# Fitting an antibody Fv to a nucleotidyltransferase domain protein

A helical glutamate, cradled by the starting antibody's CDR-H2 loop, was the most distinctive residue of this site. It belonged to the target, a polymerase beta nucleotidyltransferase domain-containing protein from Candidatus Roizmanbacteria. All structures and binding outcomes here were computed, and none was measured.

Target: MIKTSISSVDMSCITNILGKYLDEKRHNAFIFGSVARKNMGRSSDIDIGIEGEALSPQTYFAIKNDFEESNLPYTIDVVQFSRVDERFKKIAKKDIIPLPVSQ

Starting Fv: VH: QVQLVESGGGVVQPGRSLRLSCAASGFPLSKRRSHWVRQAPGKGLEWVAVIKRSSGSASYIESVKGRFTISRDNSKNTLYLQMNSLRVEDTAVYYCALNAPDDPNSFENWGQGTLVTVSS VL: DVVMTQSPLSLAVTLGQPASISCRSTQSLLGSYSRSNLNWFQQRPGQSPRRLIYKVSNRASGVPDRFSGSESGTDFTLKISRVEAEDVGLYYCMQRTRSSYTFGQGTKVEIK

Computed backbone of the complex, before any changes:
């Protein structure tokens, strides 16, 4: 369950970064809840899921680097849902916040 | 082992300049955000500046904007603070610090500090 | 702007007794999610600061378990269950606000 709100300034920063690399025709992006990560032991503050066309390694790391270099006060993890099992997808998608990526 | 050693402090008159250095060993500075934090004599800690690990963009506390410049030379693994137009209120011990590897919102590695005294 | 207010600013404690330090944050601009990134630092006399606690309650490596952190709303607490002589010094809370970082004023802990 996603319990905390993200400010509109921070939400805009997130969607602007994603919009540099993603296309609404090819990708769907969302924040997903921590229940899907229950066995991690380390936690990111925000988990972002990306569905659709697989990202190249270069694009994936560019997204992660842009989040790291931003002013966001969160640790952010990016998960490609094409690379996770179906049980994980089912749990993660129970409680999501859609992220619009169109310009 | 990560070690940070500051140098370049001293006594200067108001309006003058100093350049502080922080030599790092055991870890490339390009891999973590690097900071300057200061402590005026008998006072608390005050964050001064950060330089981001890959872009090299920087942020500053308002009171030093336009006067101080943080920079990094990756070939020398050294962080710098160029301090121009120094004021009496800039008198402090200056520490360099790195973001913690397990939490980028915290600091783990600190130098021993270098004293800057601004007095006429 | 974030303001971090510590209390007390000075604390004299008998060896072996508990100590409690409070920190209050006015971090309204970041939403409630970022308030969980509260840190505590210790500065022994004549030494550089060192990290004690991160993300409210996680002890840094090498920090004894007599140190613990907690939160309630915008209030954060550092507890020392049994104060030892080596615990003398200054204690600071700190939070990140987007591109900047803000420390509390500090709390001086002394043995009486």
């Amino acid at each position: 369950m996603i319990k905390t709100s993200i400010s509109s300034v921070d939400m805009s920063c997130i969607t602007n970064i994603l919009g540099k690399y993603l296309d609404e025709k090819r990708h769907n992006a969302f924040i997903f809840g921590s229940v899907a990560r229950k066995n991690m032991g380390r936690s990111s503050d925000i988990d972002i899921g990306i569905e659709g066309e697989a990202l190249s390694p270069q694009t994936y790391f560019a997204i992660k680097n842009d989040f790291e270099e931003s002013n966001l006060p969160y640790t952010i993890d990016v998960v490609q849902f094409s690379r996770v099992d179906e049980r994980f997808k089912k749990i993660a998608k129970k409680d999501i916040i859609p992220l619009p990526v169109s310009q | 082992q990560v070690q940070l050693v500051e140098s370049g402090g001293g006594v200067v008159q108001p309006g003058r300049s100093l350049r502080l250095s922080c030599a790092a060993s055991g870890f490339p500075l390009s891999k973590r955000r690097s900071h300057w934090v200061r402590q005026a004599p008998g006072k608390g800690l005050e964050w001064v500046a950060v330089i981001k690990r890959s872009s090299g963009s920087a942020s500053y506390i308002e009171s030093v904007k336009g006067r101080f410049t943080i920079s990094r030379d990756n070939s020398k693994n050294t962080l710098y603070l160029q301090m121009n137009s120094l004021r009496v209120e800039d008198t402090a011990v200056y520490y360099c610090a790195l973001n913690a590897p397990d939490d980028p919102n915290s600091f783990e590695n600190w130098g021993q500090g270098t004293l800057v005294t601004v007095s006429s | 702007d974030v303001v971090m207010t510590q209390s007390p600013l000075s604390l004299a404690v008998t060896l072996g007794q508990p100590a409690s330090i409070s920190c209050r944050s006015t971090q309204s601009l970041l939403g409630s999610y970022s308030r969980s990134n509260l840190n505590w630092f210790q500065q022994r006399p004549g030494q550089s600061p060192r990290r004690l606690i991160y993300k409210v309650s996680n002890r840094a490596s090498g920090v004894p378990d007599r140190f613990s952190g907690s939160e309630s709303g915008t209030d954060f607490t550092l507890k020392i269950s049994r104060v030892e002589a080596e615990d003398v010094g200054l204690y600071y809370c700190m939070q990140r606000t987007r591109s900047s970082y803000t420390f509390g004023q500090g709390t001086k802990v002394e043995i009486k």

Binder residues are marked VH or VL, and numbering runs sequentially along each chain. The glutamate, target E69, hydrogen-bonded to VH K52, S54 and S55, while VL reached target D10, D45 and the loop around P73. Each mutant was made from, and compared with, the best design so far, called the incumbent.

## 1. VH S55T with VL L30V and S34G

VH S55 bonded to target E69 through both backbone and side chain. VL L30 grazed target Y74, and VL S34 grazed target P73 and Y74. The modelled interface deteriorated, and the mutant could not be placed reliably. Threonine's extra methyl may have crowded the glutamate, although no substitution was isolated.

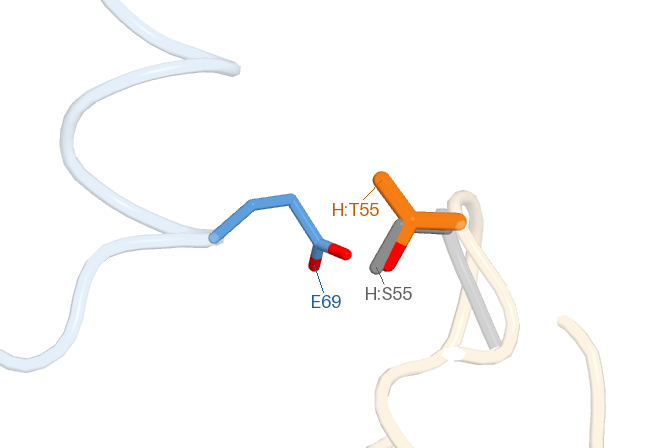
VH S55T overlaid on the earlier pose beside target E69, with the old side chain gray, the new orange and the target blue. The close-ups each come from a single predicted structure, whose polar contacts are dashed; the text follows the consensus of the predictions, so the two can differ.

## 2. VL S34G, R98G and S99D

VL R98, in CDR-L3, formed a salt bridge with target D10, bonded to S7 and lay against N71. Both serines made only glancing contact. This mutant's modelled interface also deteriorated, leaving its pose uncertain. Removing a cation and adding a carboxylate near target D10 was probably unfavorable.

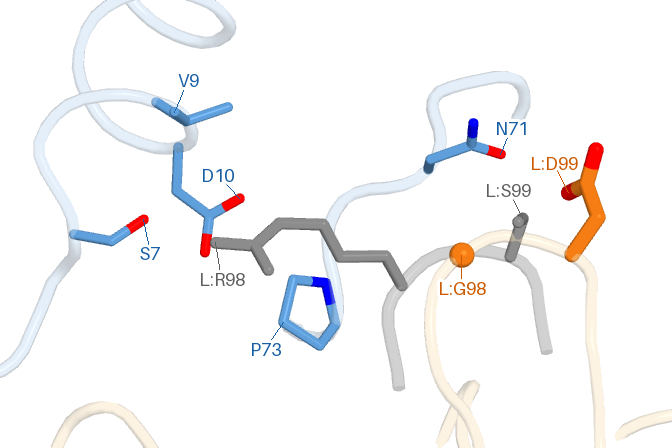
VL R98G and S99D with target S7, V9, D10, N71 and P73.

## 3. VH D103H

VH D103, in CDR-H3, had no persistent target contact. With histidine there, the modelled interface deteriorated and no dependable pose emerged. The contacts did not explain why.

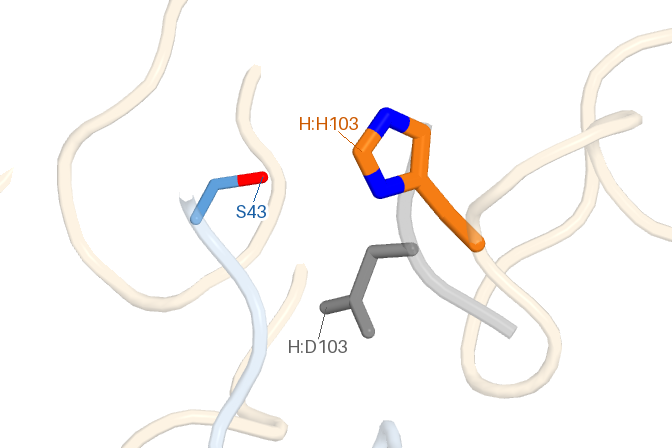
VH D103H beside target S43.

## 4. VH S54I

VH S54 hydrogen-bonded to target N65 and E69. The substitution improved the modelled interface, and the mutant became the incumbent. Isoleucine rested against both residues and kept the backbone bond to E69, although VH P104 lost target T75 and VL Y33 lost target T4. Polar side chains have carbon stems too, and covering these apparently outweighed the hydroxyl's bonds.

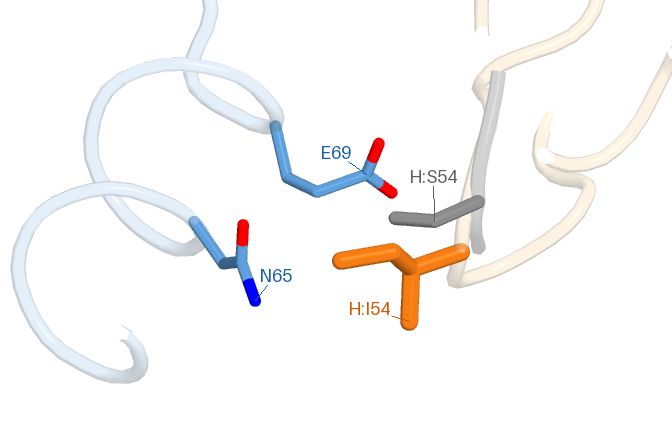
VH S54I with target N65 and E69.

## 5. VL Y33H

In the incumbent, VL Y33 of CDR-L1 leaned on target D45. The modelled interface was essentially unchanged, and the substitution was not kept. Histidine contacted target S34, D45 and D47, bonding to D47 and the S44 backbone. Such bonds may only have repaid the cost of displacing water.

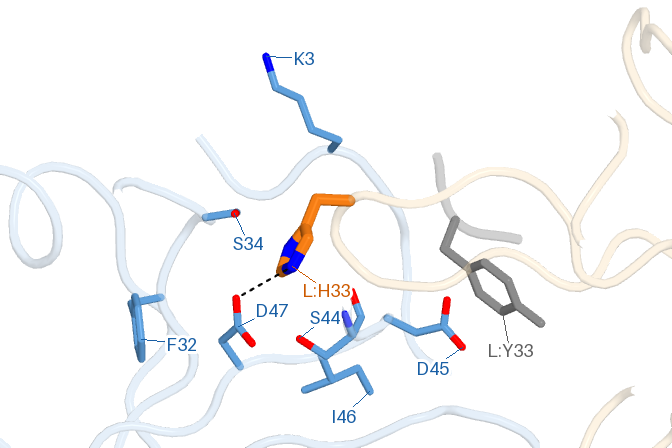
VL Y33H, with the old binder overlaid on the new pose, near target S34, S44, D45 and D47.

## 6. VH P104W with VL Y33H and N58Y

Neither VH P104 nor VL N58 held a steady contact, while VL Y33 still met target D45. The modelled interface improved, and all three substitutions were carried forward.

In a shifted pose, VH W104 lay against target F67, E68, T75 and I76, with a backbone bond to T75. VL H33 repeated its contacts from mutant 5, VL Y58 reached target G41, and VH N105 gained a bond to target D45. The broad indole plausibly suited this partly nonpolar patch, but its contribution was not isolated.

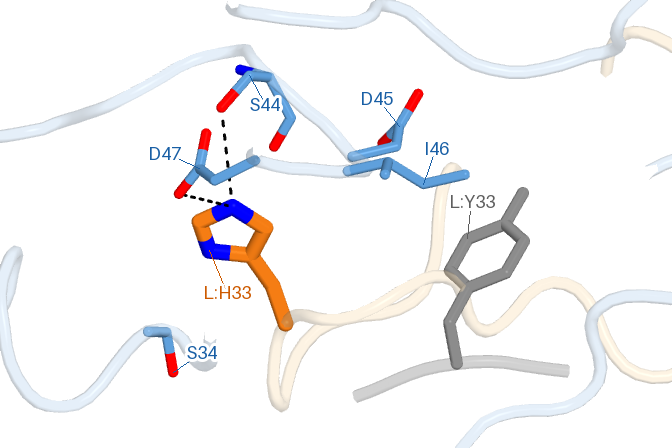
VL Y33H, with the old binder superposed on the new pose, among target S34, S44, D45, I46 and D47.

## 7. VH R33Y and R53L with VL S32P

VH R33 bonded to the target backbone at E68 and S70, and VH R53 formed a salt bridge with target E68 and bonded to N65. VL S32 engaged the target backbone at F32, D45 and D47. The modelled interface deteriorated sharply, with no credible pose. Each substitution removed hydrogen-bond donors, a likely cause; proline lacks even a backbone NH.

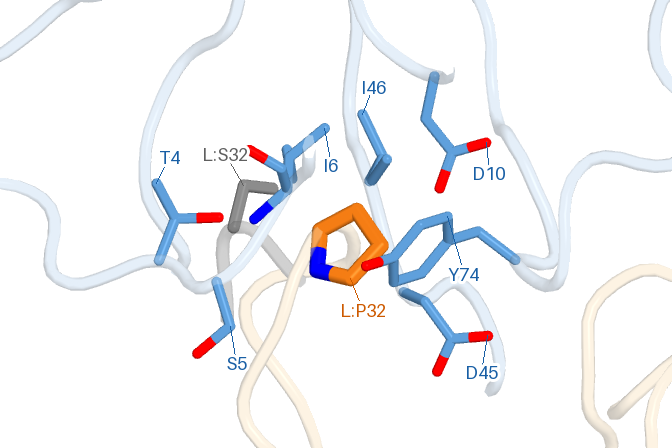
VL S32P overlaid on the earlier pose, near target T4, D45, I46 and Y74.

## 8. VH K52R and W104P with VL H33Y

VH K52 engaged target E69 and N71, VH W104 covered the patch around target T75, and VL H33 bonded to target S44 and D47. Together the substitutions made the modelled interface deteriorate. Arginine preserved lysine's contacts and tyrosine kept a bond to target D47, but proline only brushed T75. Lost tryptophan packing seemed the likeliest reason.

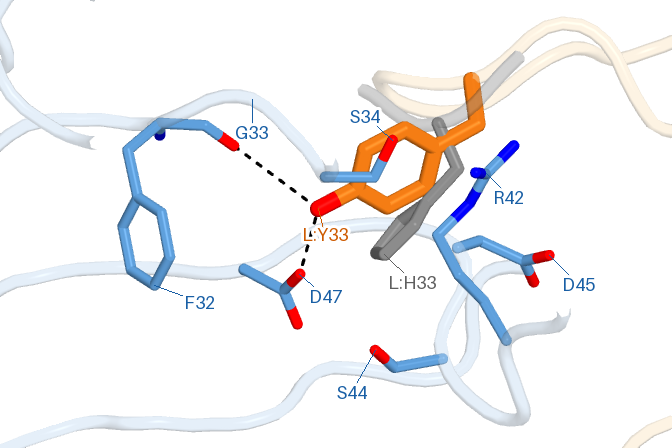
VL H33Y with target F32, G33, S34, S44, D45 and D47.

## 9. VH K52R and W104P with VL S99N

The same VH substitutions were paired with one at VL S99, which skimmed target N71. Again the modelled interface deteriorated. Asparagine bonded to N71, but proline retained only target T75 from the tryptophan's patch. Since VL H33 remained, suspicion fell on the shared VH pair, particularly W104P.

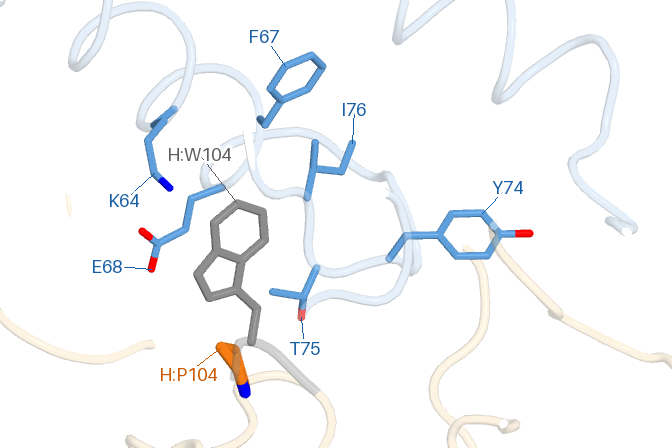
VH W104P with target F67, E68, T75 and I76.

## 10. VL S32Y, S34K and N37D

Within CDR-L1, VL S32 bonded to the target backbone, VL S34 grazed target S34, and VL N37 rested on target D45. A large deterioration of the modelled interface followed, and the pose was unresolved. Tyrosine may have been too bulky, and aspartate may have repelled target D45.

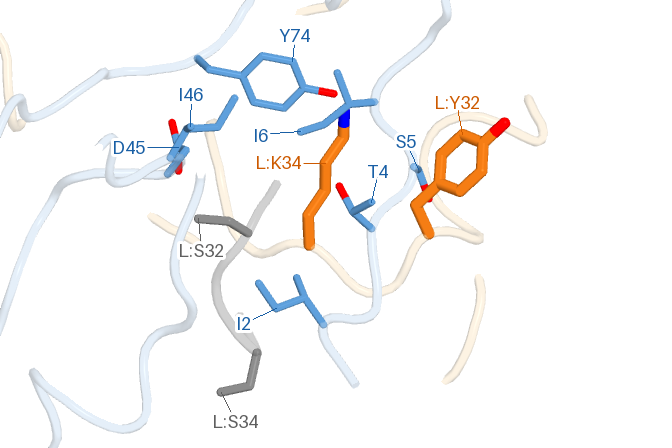
VL S32Y and S34K overlaid on the earlier pose, near target T4, D45, I46 and Y74.

## 11. VH I54Y and D102E with VL S99G

VH I54 covered target N65 and E69, the VH D102 backbone bonded to target S43, and VL S99 skimmed target N71. The modelled interface held about level, so the incumbent stayed. Tyrosine lay against target N65 and E68, glutamate kept the S43 bond, and glycine bonded to the N71 backbone. Gains were perhaps offset by bonds lost from VH R33, K52 and R53.

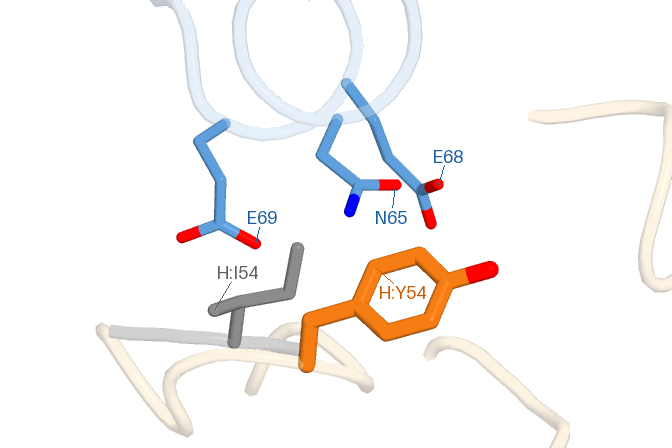
VH I54Y with target N65, E68 and E69.

## 12. VH I54K with VL R96M and R98T

VH I54 sat against the target helix. VL R96 bonded to the target L72 backbone and touched P73, while VL R98 paired with target D10. The modelled interface deteriorated severely, and no trustworthy pose remained. Losing the arginines' polar contacts was a plausible cause, though the lysine could have contributed.

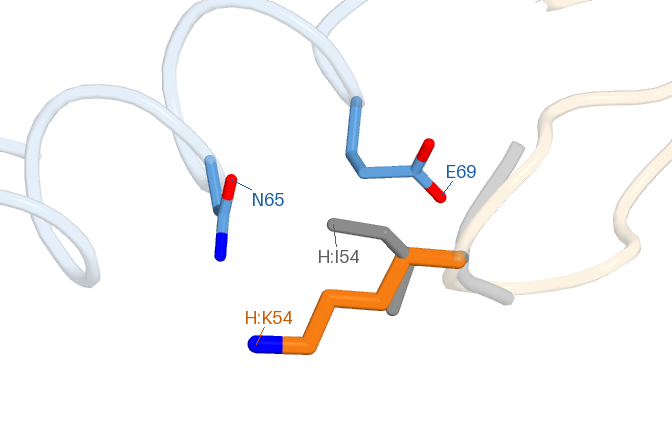
VH I54K overlaid on the earlier pose beside target N65 and E69.

## 13. VH I54E and W104P with VL Y58N

VH I54 contacted target N65 and E69, VH W104 the target T75 patch, and VL Y58 target G41. The modelled interface deteriorated greatly, leaving new contacts undetermined. A carboxylate near target E68 and E69 probably compounded the loss of aromatic packing.

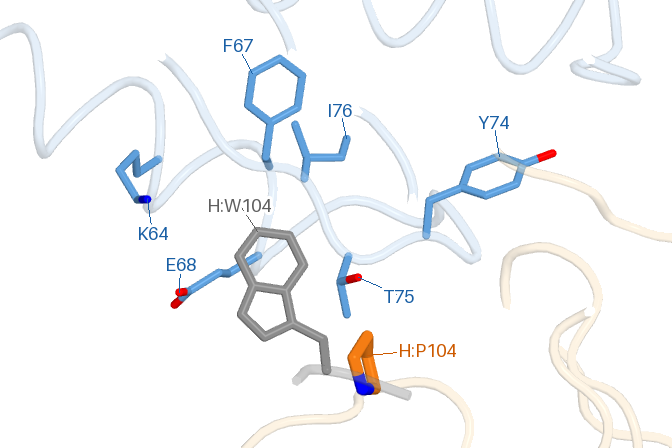
VH W104P among target K64, F67, E68, Y74, T75 and I76.

## 14. VH N99E, D103H and E108D

Of these CDR-H3 residues, only VH D103 steadily touched the target, at S43. The modelled interface improved, making this mutant the incumbent. Histidine merely brushed target S43 and T75, and neither new acid made lasting contact. VL R98 gained packing against target N71, while VH R33 and W104 lost some contacts. These changes did not explain the gain. Given mutant 3, the effect of VH D103H may have depended on context, or been outweighed by its companions.

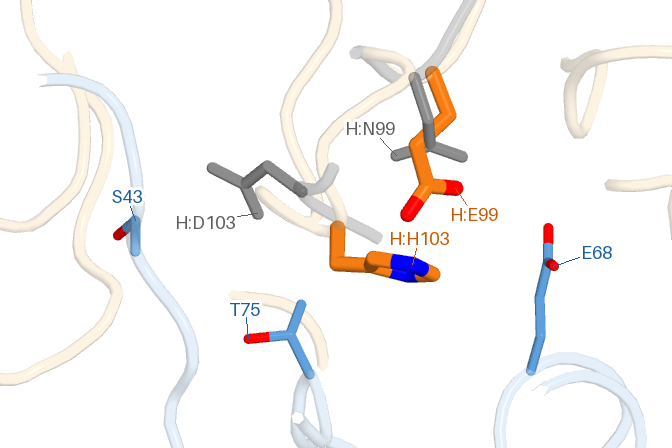
VH D103H and N99E with target S43, E68 and T75.

## 15. VH S30N, S34T and S57A

None of these CDR-H1 and CDR-H2 serines consistently touched the target. The modelled interface scarcely changed, and the incumbent was retained. The replacements also stayed out of contact, probably explaining the indifference.

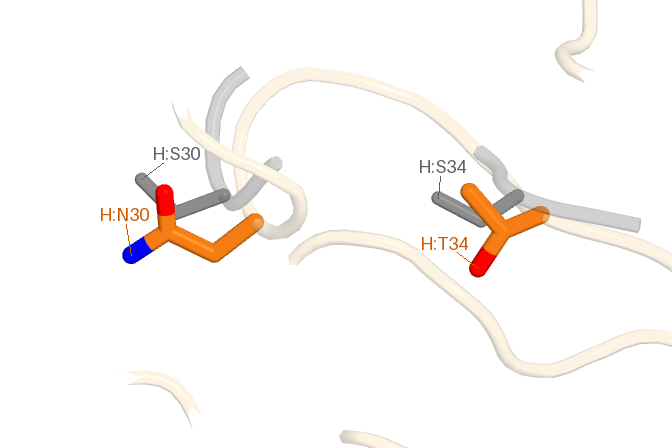
VH S30N and S34T, with no target residue near enough to draw.

## 16. VH S34T with VL S34G and S99H

VL S34 grazed target S34, and the other two serines had no steady partner. The modelled interface improved, and all three substitutions were kept. None of the new residues held a target contact, but VH W104 regained its backbone bond to target T75, while VL H33 lost one to target D45. An indirect effect on loop shape was possible, though the contacts left the cause open.

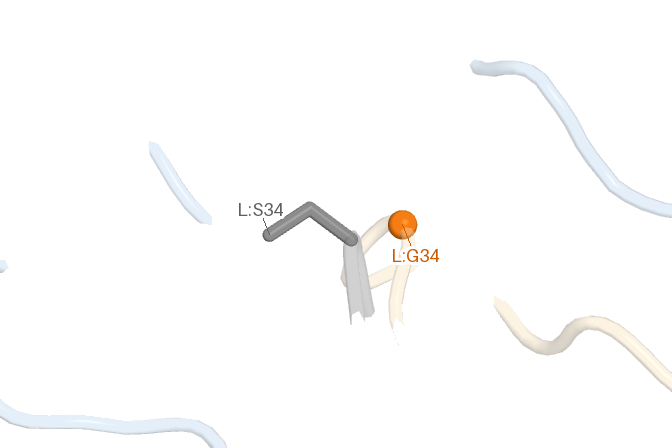
VL S34G, with no target residue near enough to draw.

## The resulting design and its lessons

Mutant 16 was the best overall. Its modelled interface was greatly improved over the start and was predicted with moderate confidence. It carried VH S34T, S54I, N99E, D103H, P104W and E108D, with VL Y33H, S34G, N58Y and S99H.

Final Fv: VH: QVQLVESGGGVVQPGRSLRLSCAASGFPLSKRRTHWVRQAPGKGLEWVAVIKRISGSASYIESVKGRFTISRDNSKNTLYLQMNSLRVEDTAVYYCALEAPDHWNSFDNWGQGTLVTVSS VL: DVVMTQSPLSLAVTLGQPASISCRSTQSLLGSHGRSNLNWFQQRPGQSPRRLIYKVSYRASGVPDRFSGSESGTDFTLKISRVEAEDVGLYYCMQRTRHSYTFGQGTKVEIK

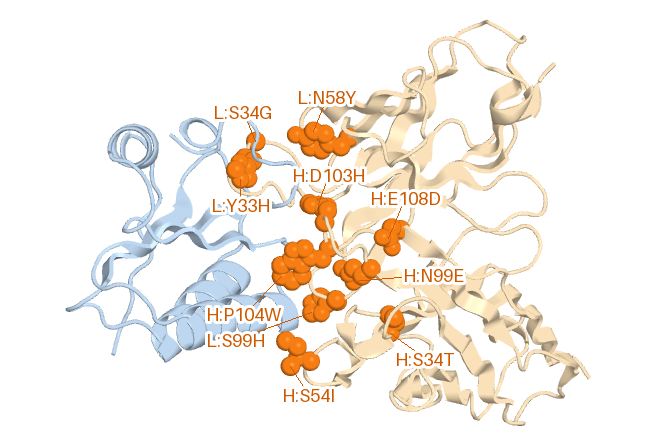
The final complex, with the target pale blue, the binder pale orange and side chains differing from the start as orange spheres.

The predictions favored cations and hydrogen-bond donors facing the target's acids and exposed backbone. VH R33, K52, R53 and S55 surrounded target E68 and E69. VL S32, H33, N37 and K55 engaged the target D45 loop, VL R96 held the target backbone at S70 and L72, and VL R98 paired with target D10.

Alongside this polar network, they favored nonpolar packing: isoleucine at VH 54, the only gain from a lone substitution, and probably a large aromatic at VH 104. They disfavored combinations that removed the interface arginines, returned proline to VH 104, put proline or bulk at VL 32, or placed carboxylates beside target D10, D45 or E69.